The starting design was a 118-residue nanobody set against an ABM domain-containing protein from the Terrabacteria group, with all three of its CDR loops on the target's surface. The structures are models, so each effect on binding is a prediction rather than a measurement.

Target sequence: MYGTVARIRPKPGQEKAIVALQEEWSKTRKPKAKGAIAGYLYKLDKKPDEMVLVAVFQDKKTYMANADDPEQDRWYRRFRALLQADPVWEDGEVIAGG

Starting nanobody: EVQLVESGGGLVQAGGSLRLSCAASGSISDFRLQRWYRQAPGKQRELVASIRILGTTEYVDSVKGRFTISRDNAENTLYLQMNSLKPEDTAVYYCWDILLRGDYPEYWGQGTQVTVSS

Predicted starting complex, target first:
Amino acid sequence: MYGTVARIRPKPGQEKAIVALQEEWSKTRKPKAKGAIAGYLYKLDKKPDEMVLVAVFQDKKTYMANADDPEQDRWYRRFRALLQADPVWEDGEVIAGG
Amino acid sequence: EVQLVESGGGLVQAGGSLRLSCAASGSISDFRLQRWYRQAPGKQRELVASIRILGTTEYVDSVKGRFTISRDNAENTLYLQMNSLKPEDTAVYYCWDILLRGDYPEYWGQGTQVTVSS
Repeated sequence: MYGTVARIRPKPGQEKAIVALQEEWSKTRKPKAKGAIAGYLYKLDKKPDEMVLVAVFQDKKTYMANADDPEQDRWYRRFRALLQADPVWEDGEVIAGG
Repeated sequence: EVQLVESGGGLVQAGGSLRLSCAASGSISDFRLQRWYRQAPGKQRELVASIRILGTTEYVDSVKGRFTISRDNAENTLYLQMNSLKPEDTAVYYCWDILLRGDYPEYWGQGTQVTVSS
């Protein structure tokens, strides 16, 4: 399994909109994103102006294929418009889990 | 930030070959689209070849079968192999990157001259 842990900083007042975009991704993009396993959006207790996005794919190939898809680019542009700054992406292989 | 530096241009006779290189330095990401463009004197800059994140390539019709775009991710270098060169291929060739997963910054090299004599 392969994916990302990304730190993001939503624009003030945009928490509901970020959640809605993630839910839209799950409904409309995930069926087309081969190998998508899980996605989570964390609200951080100690940093309430930050969130963490976790995405897990079957492998690096399917993760990269989602990034290469123009439909993902269109979704991401809407997502990015709700952020104060670029996400900090930490991509990696899942080497253990439960 | 990314810096792009082209090399490998020069003067070549029609029917000859050249290989252009574009070395990338700085904050390099696999999440980018890469292209070669060219601009002949008095003309608009035009797309020549592109390579996607997964390695799928596209070419303008006038270079299909003669030019090959490729890359070496370990060396952060983009290539354009140009075979069967024609005088019509004379132009300044530019490499281009656009980074994904940010605010879509795009980067250009300064260009390398290719001149094909008959």

Numbering runs sequentially along each chain and follows no antibody scheme. The nanobody's Phe31 in CDR1, with Arg52, Ile53 and Leu54 in CDR2, covered a helical stretch of the target from Tyr63 to Asp68. In CDR3, Arg101 through Tyr104 reached the target's helix residues Asp73, Tyr76 and Arg77, its loop residue Asp86, and its strand residues Trp89 and Asp91.

The first replacement was F31M, at a CDR1 phenylalanine that rested against the target's Tyr63, Met64 and Ala67. It was predicted to be neutral, and the starting design remained the running best. Methionine covered the same residues, suggesting that a flexible hydrophobic chain could stand in for the ring.

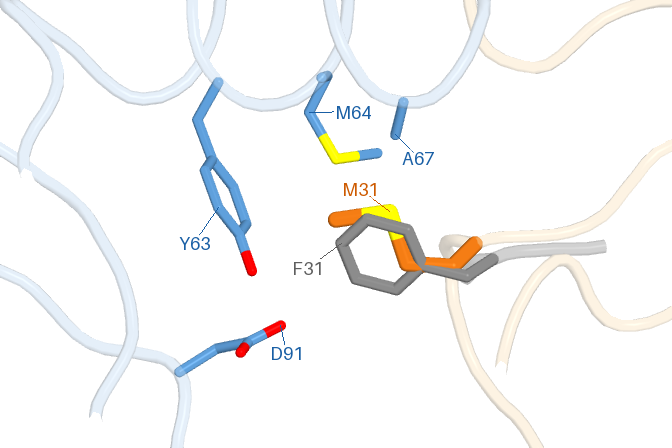
F31M is shown with the old side chain in gray, the new one in orange, and the target's Tyr63, Met64, Ala67 and Asp91 in blue. The close-ups each come from a single predicted structure, whose polar contacts are dashed; a bond that most other predictions lack is treated as absent in the text.

L100Y changed a CDR3 leucine that only grazed the target's Ala67. This design was predicted to bind far more weakly. It could not be placed on the target with confidence, so no new contacts could be read. The leucine may have helped shape the loop, or occupied a space too tight for a ring.

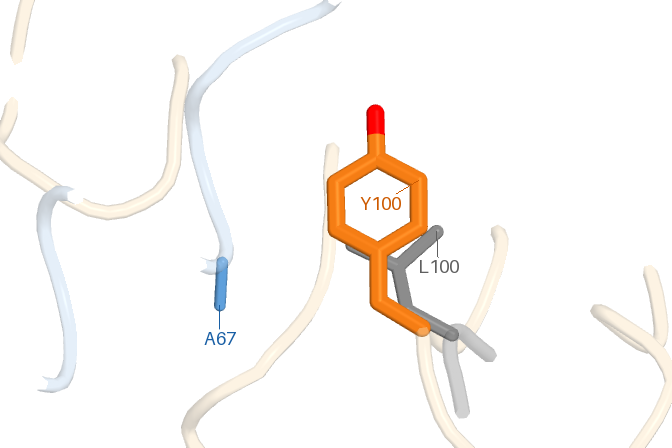
L100Y is shown beside the target's Ala67.

D30G/L100I/R101Y combined replacements in CDR1 and CDR3. Asp30 had brushed the target's Lys60 and Met64, and Leu100 its Ala67. Arg101 had hydrogen-bonded to the target's Tyr63, lain against Trp89 and formed a salt bridge with Asp91, while its backbone bonded to Tyr76 and Trp89. The combination was computed to be highly unfavorable, and no reliable binding arrangement emerged. Losing the well-connected arginine was a plausible cause, though the other replacements could have contributed.

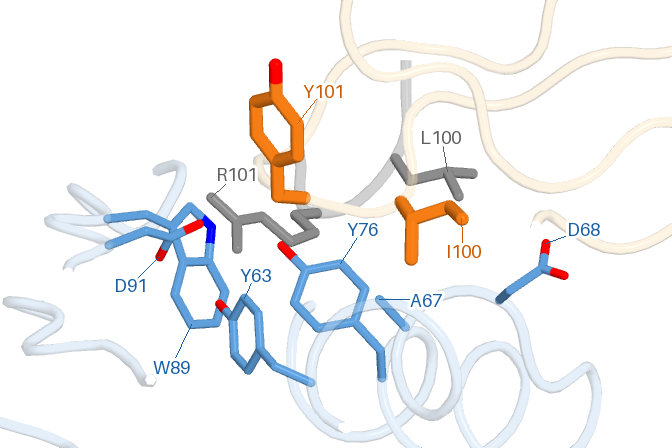
R101Y and L100I are shown with target residues including Tyr63, Ala67, Trp89 and Asp91.

P105R replaced a CDR3 proline that had no lasting contact with the target. It was predicted to improve binding, and the design became the running best. The arginine made no consistent contact either, and the nanobody's Phe31 lost its packing against the target's Tyr63, so the contacts did not explain the gain. A freer backbone, or added positive charge facing an aspartate-rich site, may have helped.

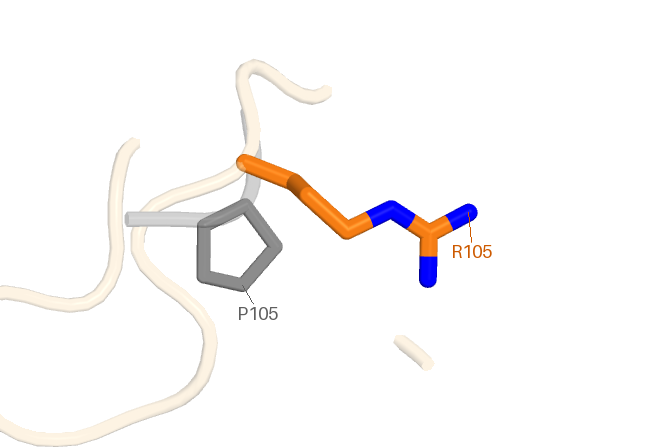
P105R is shown with the old binder laid onto the new pose and no target residue close enough to draw.

R52G/L100Y/Y104R was built on that design. In CDR2, Arg52 had lain against the target's Asp68 and Pro70, bonded to the Asp68 backbone and formed salt bridges with Asp68 and Asp73. Leu100 had skimmed the target's Ala67, Asp73 and Tyr76, while Tyr104 rested on Asp73, Tyr76 and Arg77. The set was predicted to be strongly deleterious, and the complex could not be modeled confidently. Glycine could not form the salt bridges, but L100Y alone had already had a similar effect, so the other replacements could not be judged.

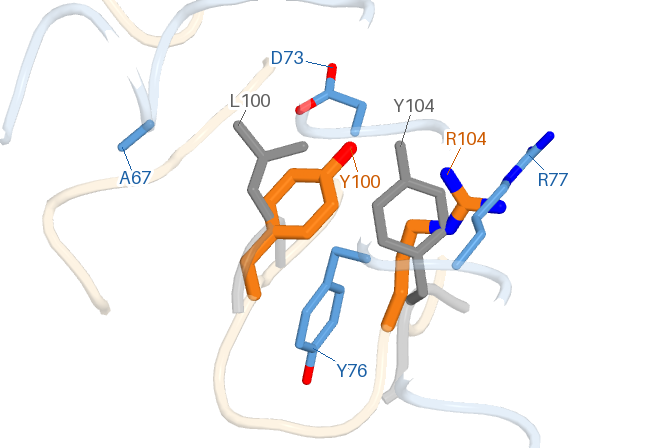
Y104R and L100Y are laid onto the earlier design's pose, beside the target's Ala67, Asp73, Tyr76 and Arg77.

F31Y added a hydroxyl to the CDR1 ring, which at this stage lay against the target's Met64 and Ala67. Predicted binding was essentially unchanged, and the running best stood. Tyrosine kept those contacts, reached the target's Tyr63 and hydrogen-bonded to its Asp91. The new bond may have done little more than repay the cost of displacing water from the polar groups.

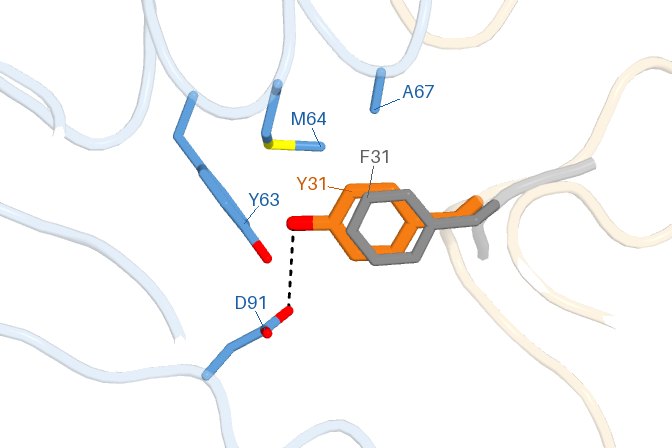
F31Y is shown with the target's Tyr63, Met64, Ala67 and Asp91.

L99Y altered a CDR3 leucine that made no regular contact with the target. The design was predicted to bind more tightly and took over as the running best, now carrying Tyr99 and Arg105. The tyrosine lightly touched the target's Asp86 and Trp89. Such faint contacts explained little, and the ring may also have supported the loop.

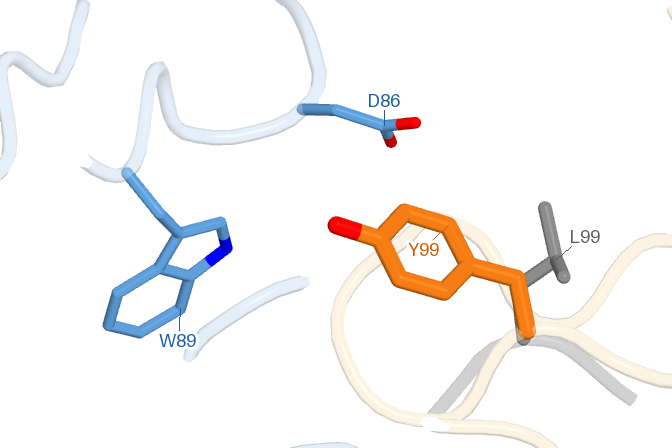
L99Y is shown near the target's Asp86 and Trp89.

R101E reversed the charge of the CDR3 residue that bonded to the target's Tyr63, Tyr76 and Trp89 and paired with Asp91. The replacement was predicted to impair binding. The nanobody settled in a different position, where the glutamate had no stable partner. Repulsion from the target's Asp91 probably compounded the loss of the arginine's interactions.

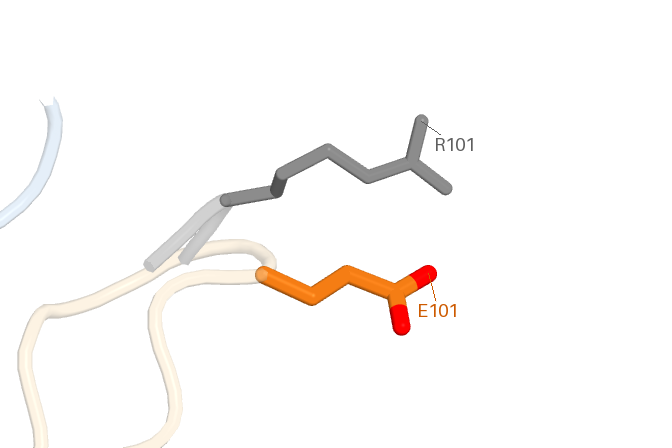
R101E is shown with the old binder laid onto the new pose and no target residue near enough to appear.

R101N put a short, uncharged amide in place of the same arginine, which had stretched along the target's Trp89 to Asp91. This was computed to be very unfavorable, and the model gave no dependable placement. Polarity alone seemed insufficient, since asparagine has neither the reach nor the charge of arginine.

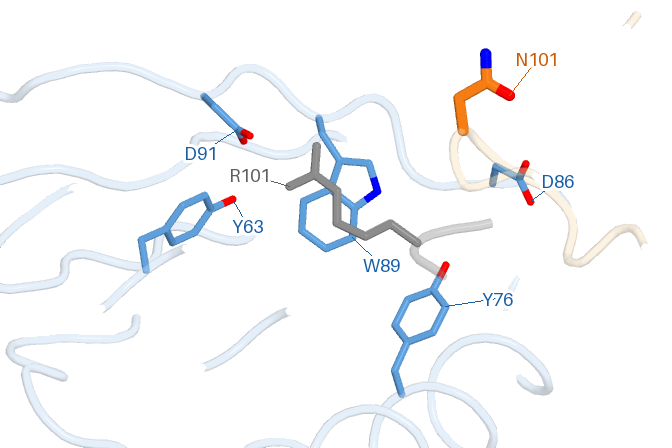
R101N is laid onto the earlier design's pose, with the target's Tyr63, Tyr76, Asp86, Trp89 and Asp91.

In F31Y/D103S/Y104G, the old Phe31 had covered the target's Tyr63, Met64 and Ala67. Asp103 had bonded through its backbone to the target's Asp86, bringing like charges close together. Tyr104 had hydrogen-bonded to the target's Asp73 and leaned on Tyr76 and Arg77. The combination was predicted to be beneficial, and all three replacements entered the running best.

Tyr31 kept the CDR1 packing, Ser103 kept the bond to Asp86, and Gly104 only grazed the target's Arg77. The backbones of the nanobody's Leu100, Gly102 and Ser103 now all hydrogen-bonded to that arginine. Removing a repelling charge and a bulky ring may have let CDR3 settle around it. F31Y had been neutral alone, which pointed toward the CDR3 pair without separating their effects.

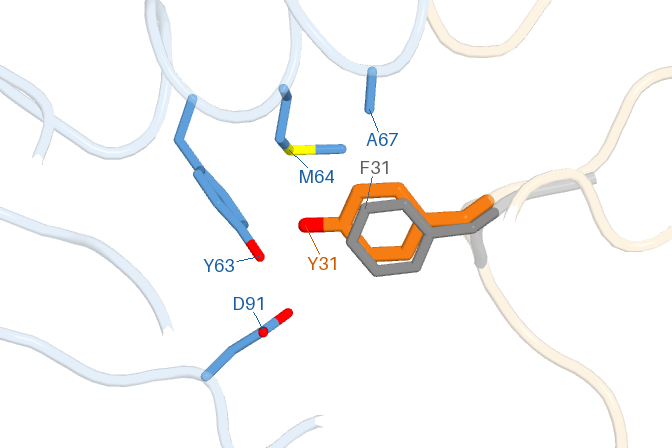
The F31Y replacement in this design is shown with the target's Tyr63, Met64, Ala67 and Asp91.

I53S/R101F/S103E involved both CDR2 and CDR3. Ile53 had sat against the target's Ala67 and Asp68, with a backbone bond to the latter. Arg101 had held its network with the target's Tyr63, Tyr76, Trp89 and Asp91, and the Ser103 backbone had bonded to Arg77 and Asp86. Much weaker binding was predicted, with no trustworthy model of the complex. A smaller hydrophobic surface, the missing salt bridge and an acid returned beside Asp86 could each have contributed.

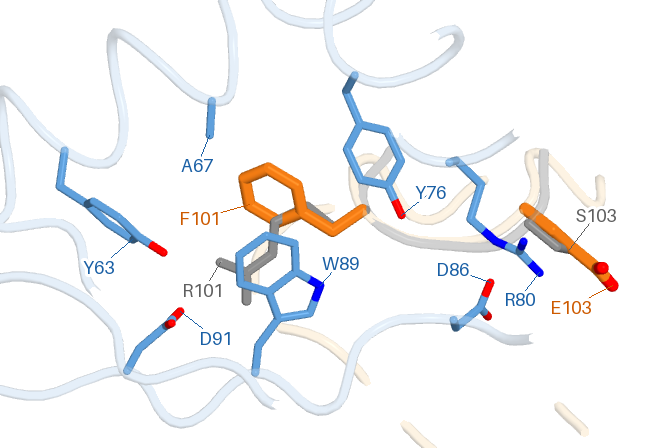
R101F and S103E are shown with target residues including Tyr63, Asp86, Trp89 and Asp91.

I28T/Y99L/S103R changed Ile28, which had no persistent target contact, Tyr99, which brushed the target's Arg77 and Trp89, and Ser103, whose backbone bonded to Arg77 and Asp86. The design was computed to be markedly unfavorable. Neither Thr28 nor Leu99 engaged the target, and Arg103 kept only the bond to Asp86. The nanobody's Tyr31 gained a bond to the target's Asp91, but Leu100 lost its bond to Arg77 and Arg52 its salt bridge to Asp73. Undoing L99Y probably cost something, and Arg103 may have been repelled by the target's Arg77 and Arg80.

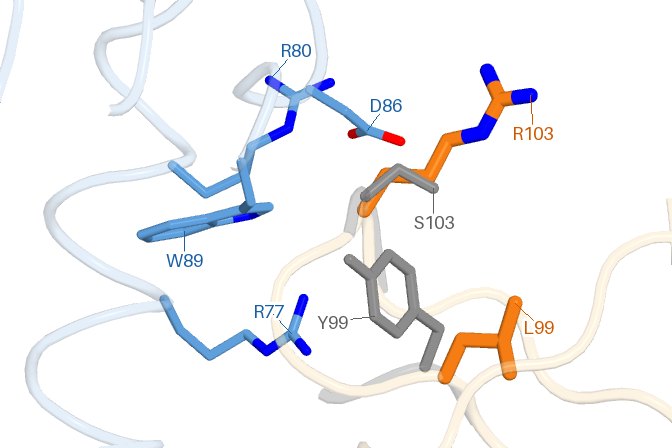
S103R and Y99L are shown with the target's Arg77, Arg80, Asp86 and Trp89.

R101A cut back to a methyl group the side chain that met the target's Tyr63, Trp89 and Asp91. The replacement was predicted to be severely deleterious, leaving the nanobody without a well-defined position. Alanine could in principle make the same backbone bonds, so the arginine side chain itself appeared to anchor the loop.

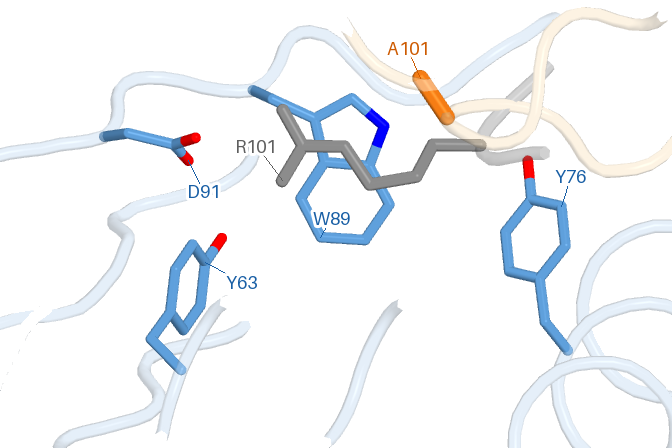
R101A is laid onto the earlier design's pose, with the target's Tyr63, Tyr76, Trp89 and Asp91.

I53L/G102T/S103N replaced Ile53, which lay on the target's Ala67 and Asp68, together with Gly102 and Ser103, whose backbones bonded to Arg77 and, respectively, to Tyr76 and Asp86. This design was predicted to bind more weakly. Leu53 added contact with the target's Met64, Asn103 rested on Arg80, and the nanobody's Arg105 paired with Asp86. However, positions 100, 102 and 103 all lost their bonds to the target's Arg77, and Arg52 lost its bridge to Asp73. Larger side chains may have pushed the loop away, although no single replacement could be blamed.

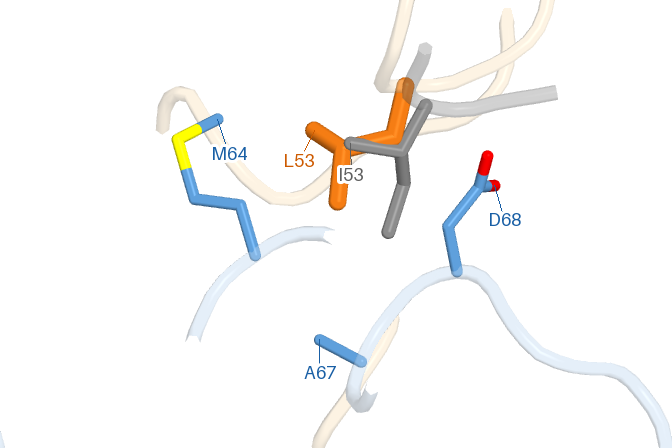
I53L is shown with the target's Met64, Ala67 and Asp68.

Y99W enlarged the CDR3 ring that lightly touched the target's Arg77 and Trp89. It was predicted to impair binding. Tryptophan retained only the slight contact with Arg77. The nanobody's Tyr31 bonded to the target's Asp91, but Leu100 let go of Arg77, and Arg52 lost both its packing on Asp68 and its bridge to Asp73. Tyrosine seemed to suit this position better than either the smaller leucine or the larger indole, which may have shifted the whole interface.

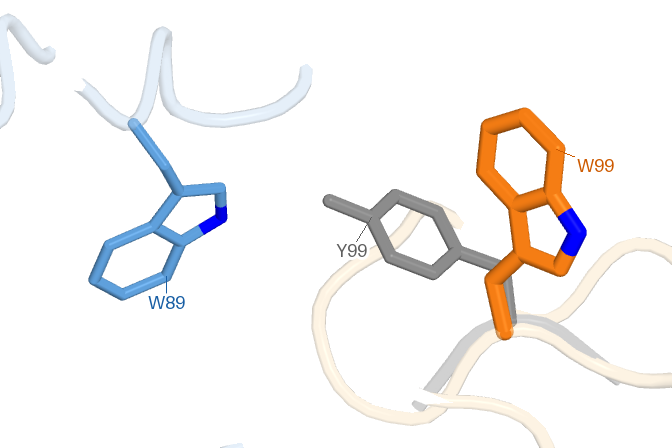
Y99W is shown near the target's Trp89.

G102I introduced a branched side chain where the glycine backbone had bonded to the target's Tyr76 and Arg77. The change was computed to be strongly unfavorable. Isoleucine lay against the target's Asp86 and made neither bond. The nanobody's Ser103 found new hydrogen bonds to Arg80 and Asp86, but it and Leu100 lost Arg77, and Arg52 lost its bridge to Asp73. As the earlier threonine had hinted, this turn probably needed glycine's small size or backbone freedom.

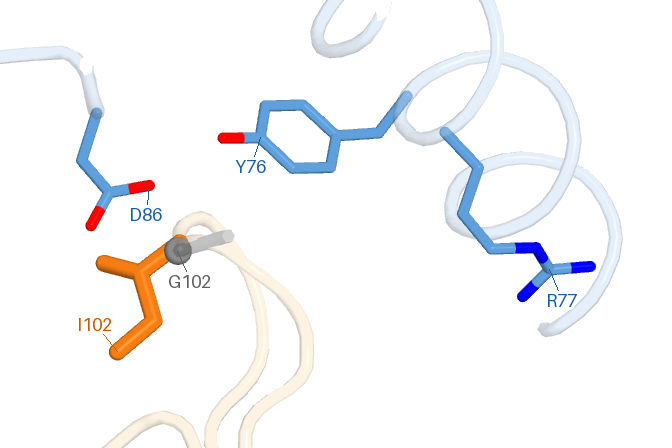
G102I is shown with the target's Tyr76, Arg77 and Asp86.

R101W put a large aromatic residue in place of the arginine that bonded to the target's Tyr63, lay on Trp89 and paired with Asp91. The design was predicted to bind much more weakly. Tryptophan kept the backbone bonds to Tyr76 and Trp89 and nestled against Tyr63, Ala67 and Trp89, but the hydrogen bond to Tyr63 and the salt bridge were gone. The nanobody's Tyr31 picked up the target's Asp91, while Ser103 lost Arg77. Filling the space apparently could not substitute for a charged, hydrogen-bonding tip.

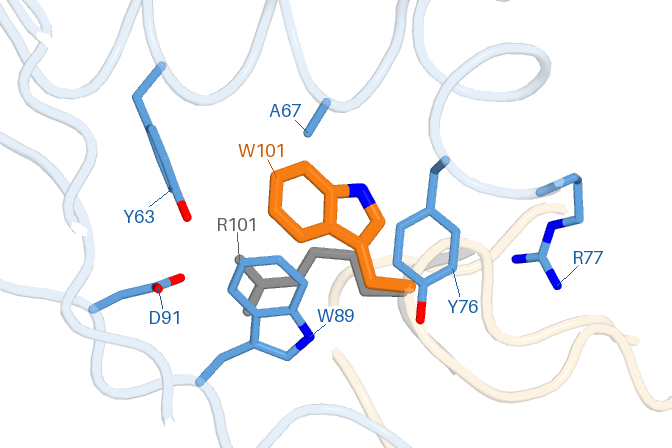
R101W is shown with target residues including Tyr63, Ala67, Trp89 and Asp91.

L54W changed the CDR2 leucine that lay across the target's Met64, Ala65 and Asp68. A large impairment of binding was predicted. Tryptophan kept those contacts, reached Lys61 and added a backbone bond to Asp68, and the nanobody's Tyr31 bonded to Asp91. Yet Arg52 lost its bridge to the target's Asp73, and Ser103 its bond to Arg77. The extra bulk may have tilted the nanobody, trading distant interactions for local ones.

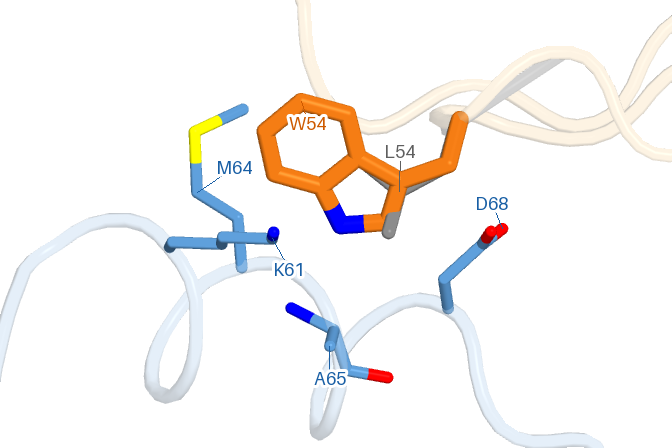
L54W is shown with the target's Lys61, Met64, Ala65 and Asp68.

Y31L exchanged the CDR1 ring spanning the target's Tyr63, Met64 and Ala67 for a branched aliphatic chain. It was predicted to be deleterious. Leucine reached only Met64, and again the nanobody's Arg52 and Ser103 lost their links to the target's Asp73 and Arg77, respectively. Since methionine had served as well as phenylalanine, leucine probably lacked reach rather than aromatic character.

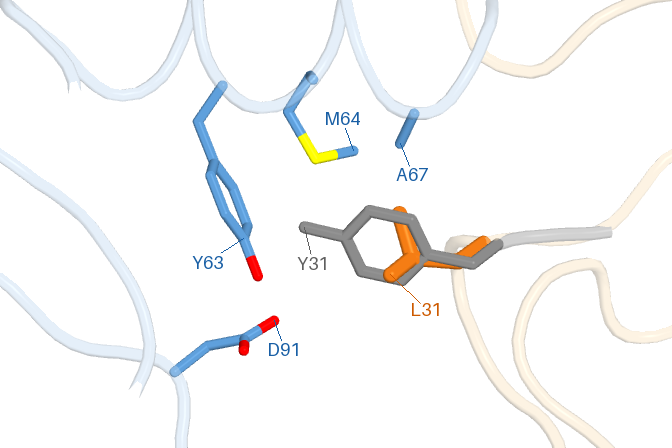
Y31L is shown with the target's Tyr63, Met64, Ala67 and Asp91.

The best design overall carried F31Y/L99Y/D103S/Y104G/P105R. It was predicted to bind far more tightly than the starting nanobody, although its modeled interface was only moderately confident.

Final nanobody: EVQLVESGGGLVQAGGSLRLSCAASGSISDYRLQRWYRQAPGKQRELVASIRILGTTEYVDSVKGRFTISRDNAENTLYLQMNSLKPEDTAVYYCWDIYLRGSGREYWGQGTQVTVSS

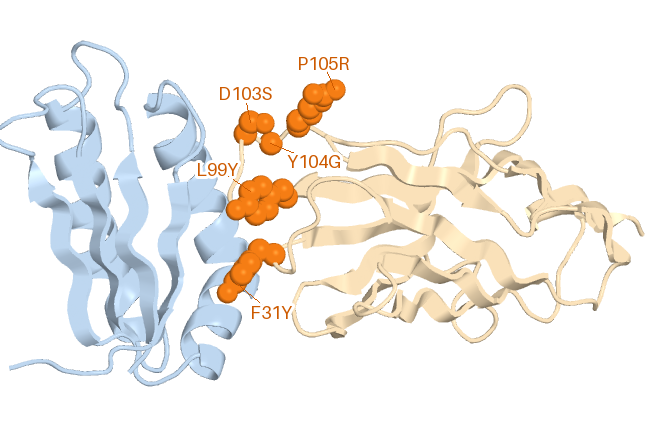
The whole final complex is shown with the target in pale blue, the binder in pale orange, and the side chains that differ from the start as orange spheres.

For this target, the predictions most clearly favored arginine at binder position 101, long enough to lie along the target's Trp89 and tipped to meet Tyr63 and Asp91. They also favored a compact CDR3 turn, with Gly102, Ser103 and Gly104, that presented backbone to the target's Tyr76, Arg77 and Asp86, although the last two choices were established only within a combination. Around that turn they favored tyrosine at 99, leucine over tyrosine at 100, and arginine over proline at 105.

On the target's helical patch from Tyr63 to Asp68, the predictions favored hydrophobic cover: tyrosine, phenylalanine or methionine at binder position 31, and leucine over tryptophan at 54. Ile53 added packing, and Arg52 paired with the target's Asp68 and Asp73, but neither was tested alone. The things to avoid were loss of Arg101, shorter reach at 31, and extra bulk at 54, 100 or 102, or beyond tyrosine at 99. New contacts did not offset a predicted loss when they came at the expense of the backbone bonds to the target's Arg77 or the salt bridge to its Asp73.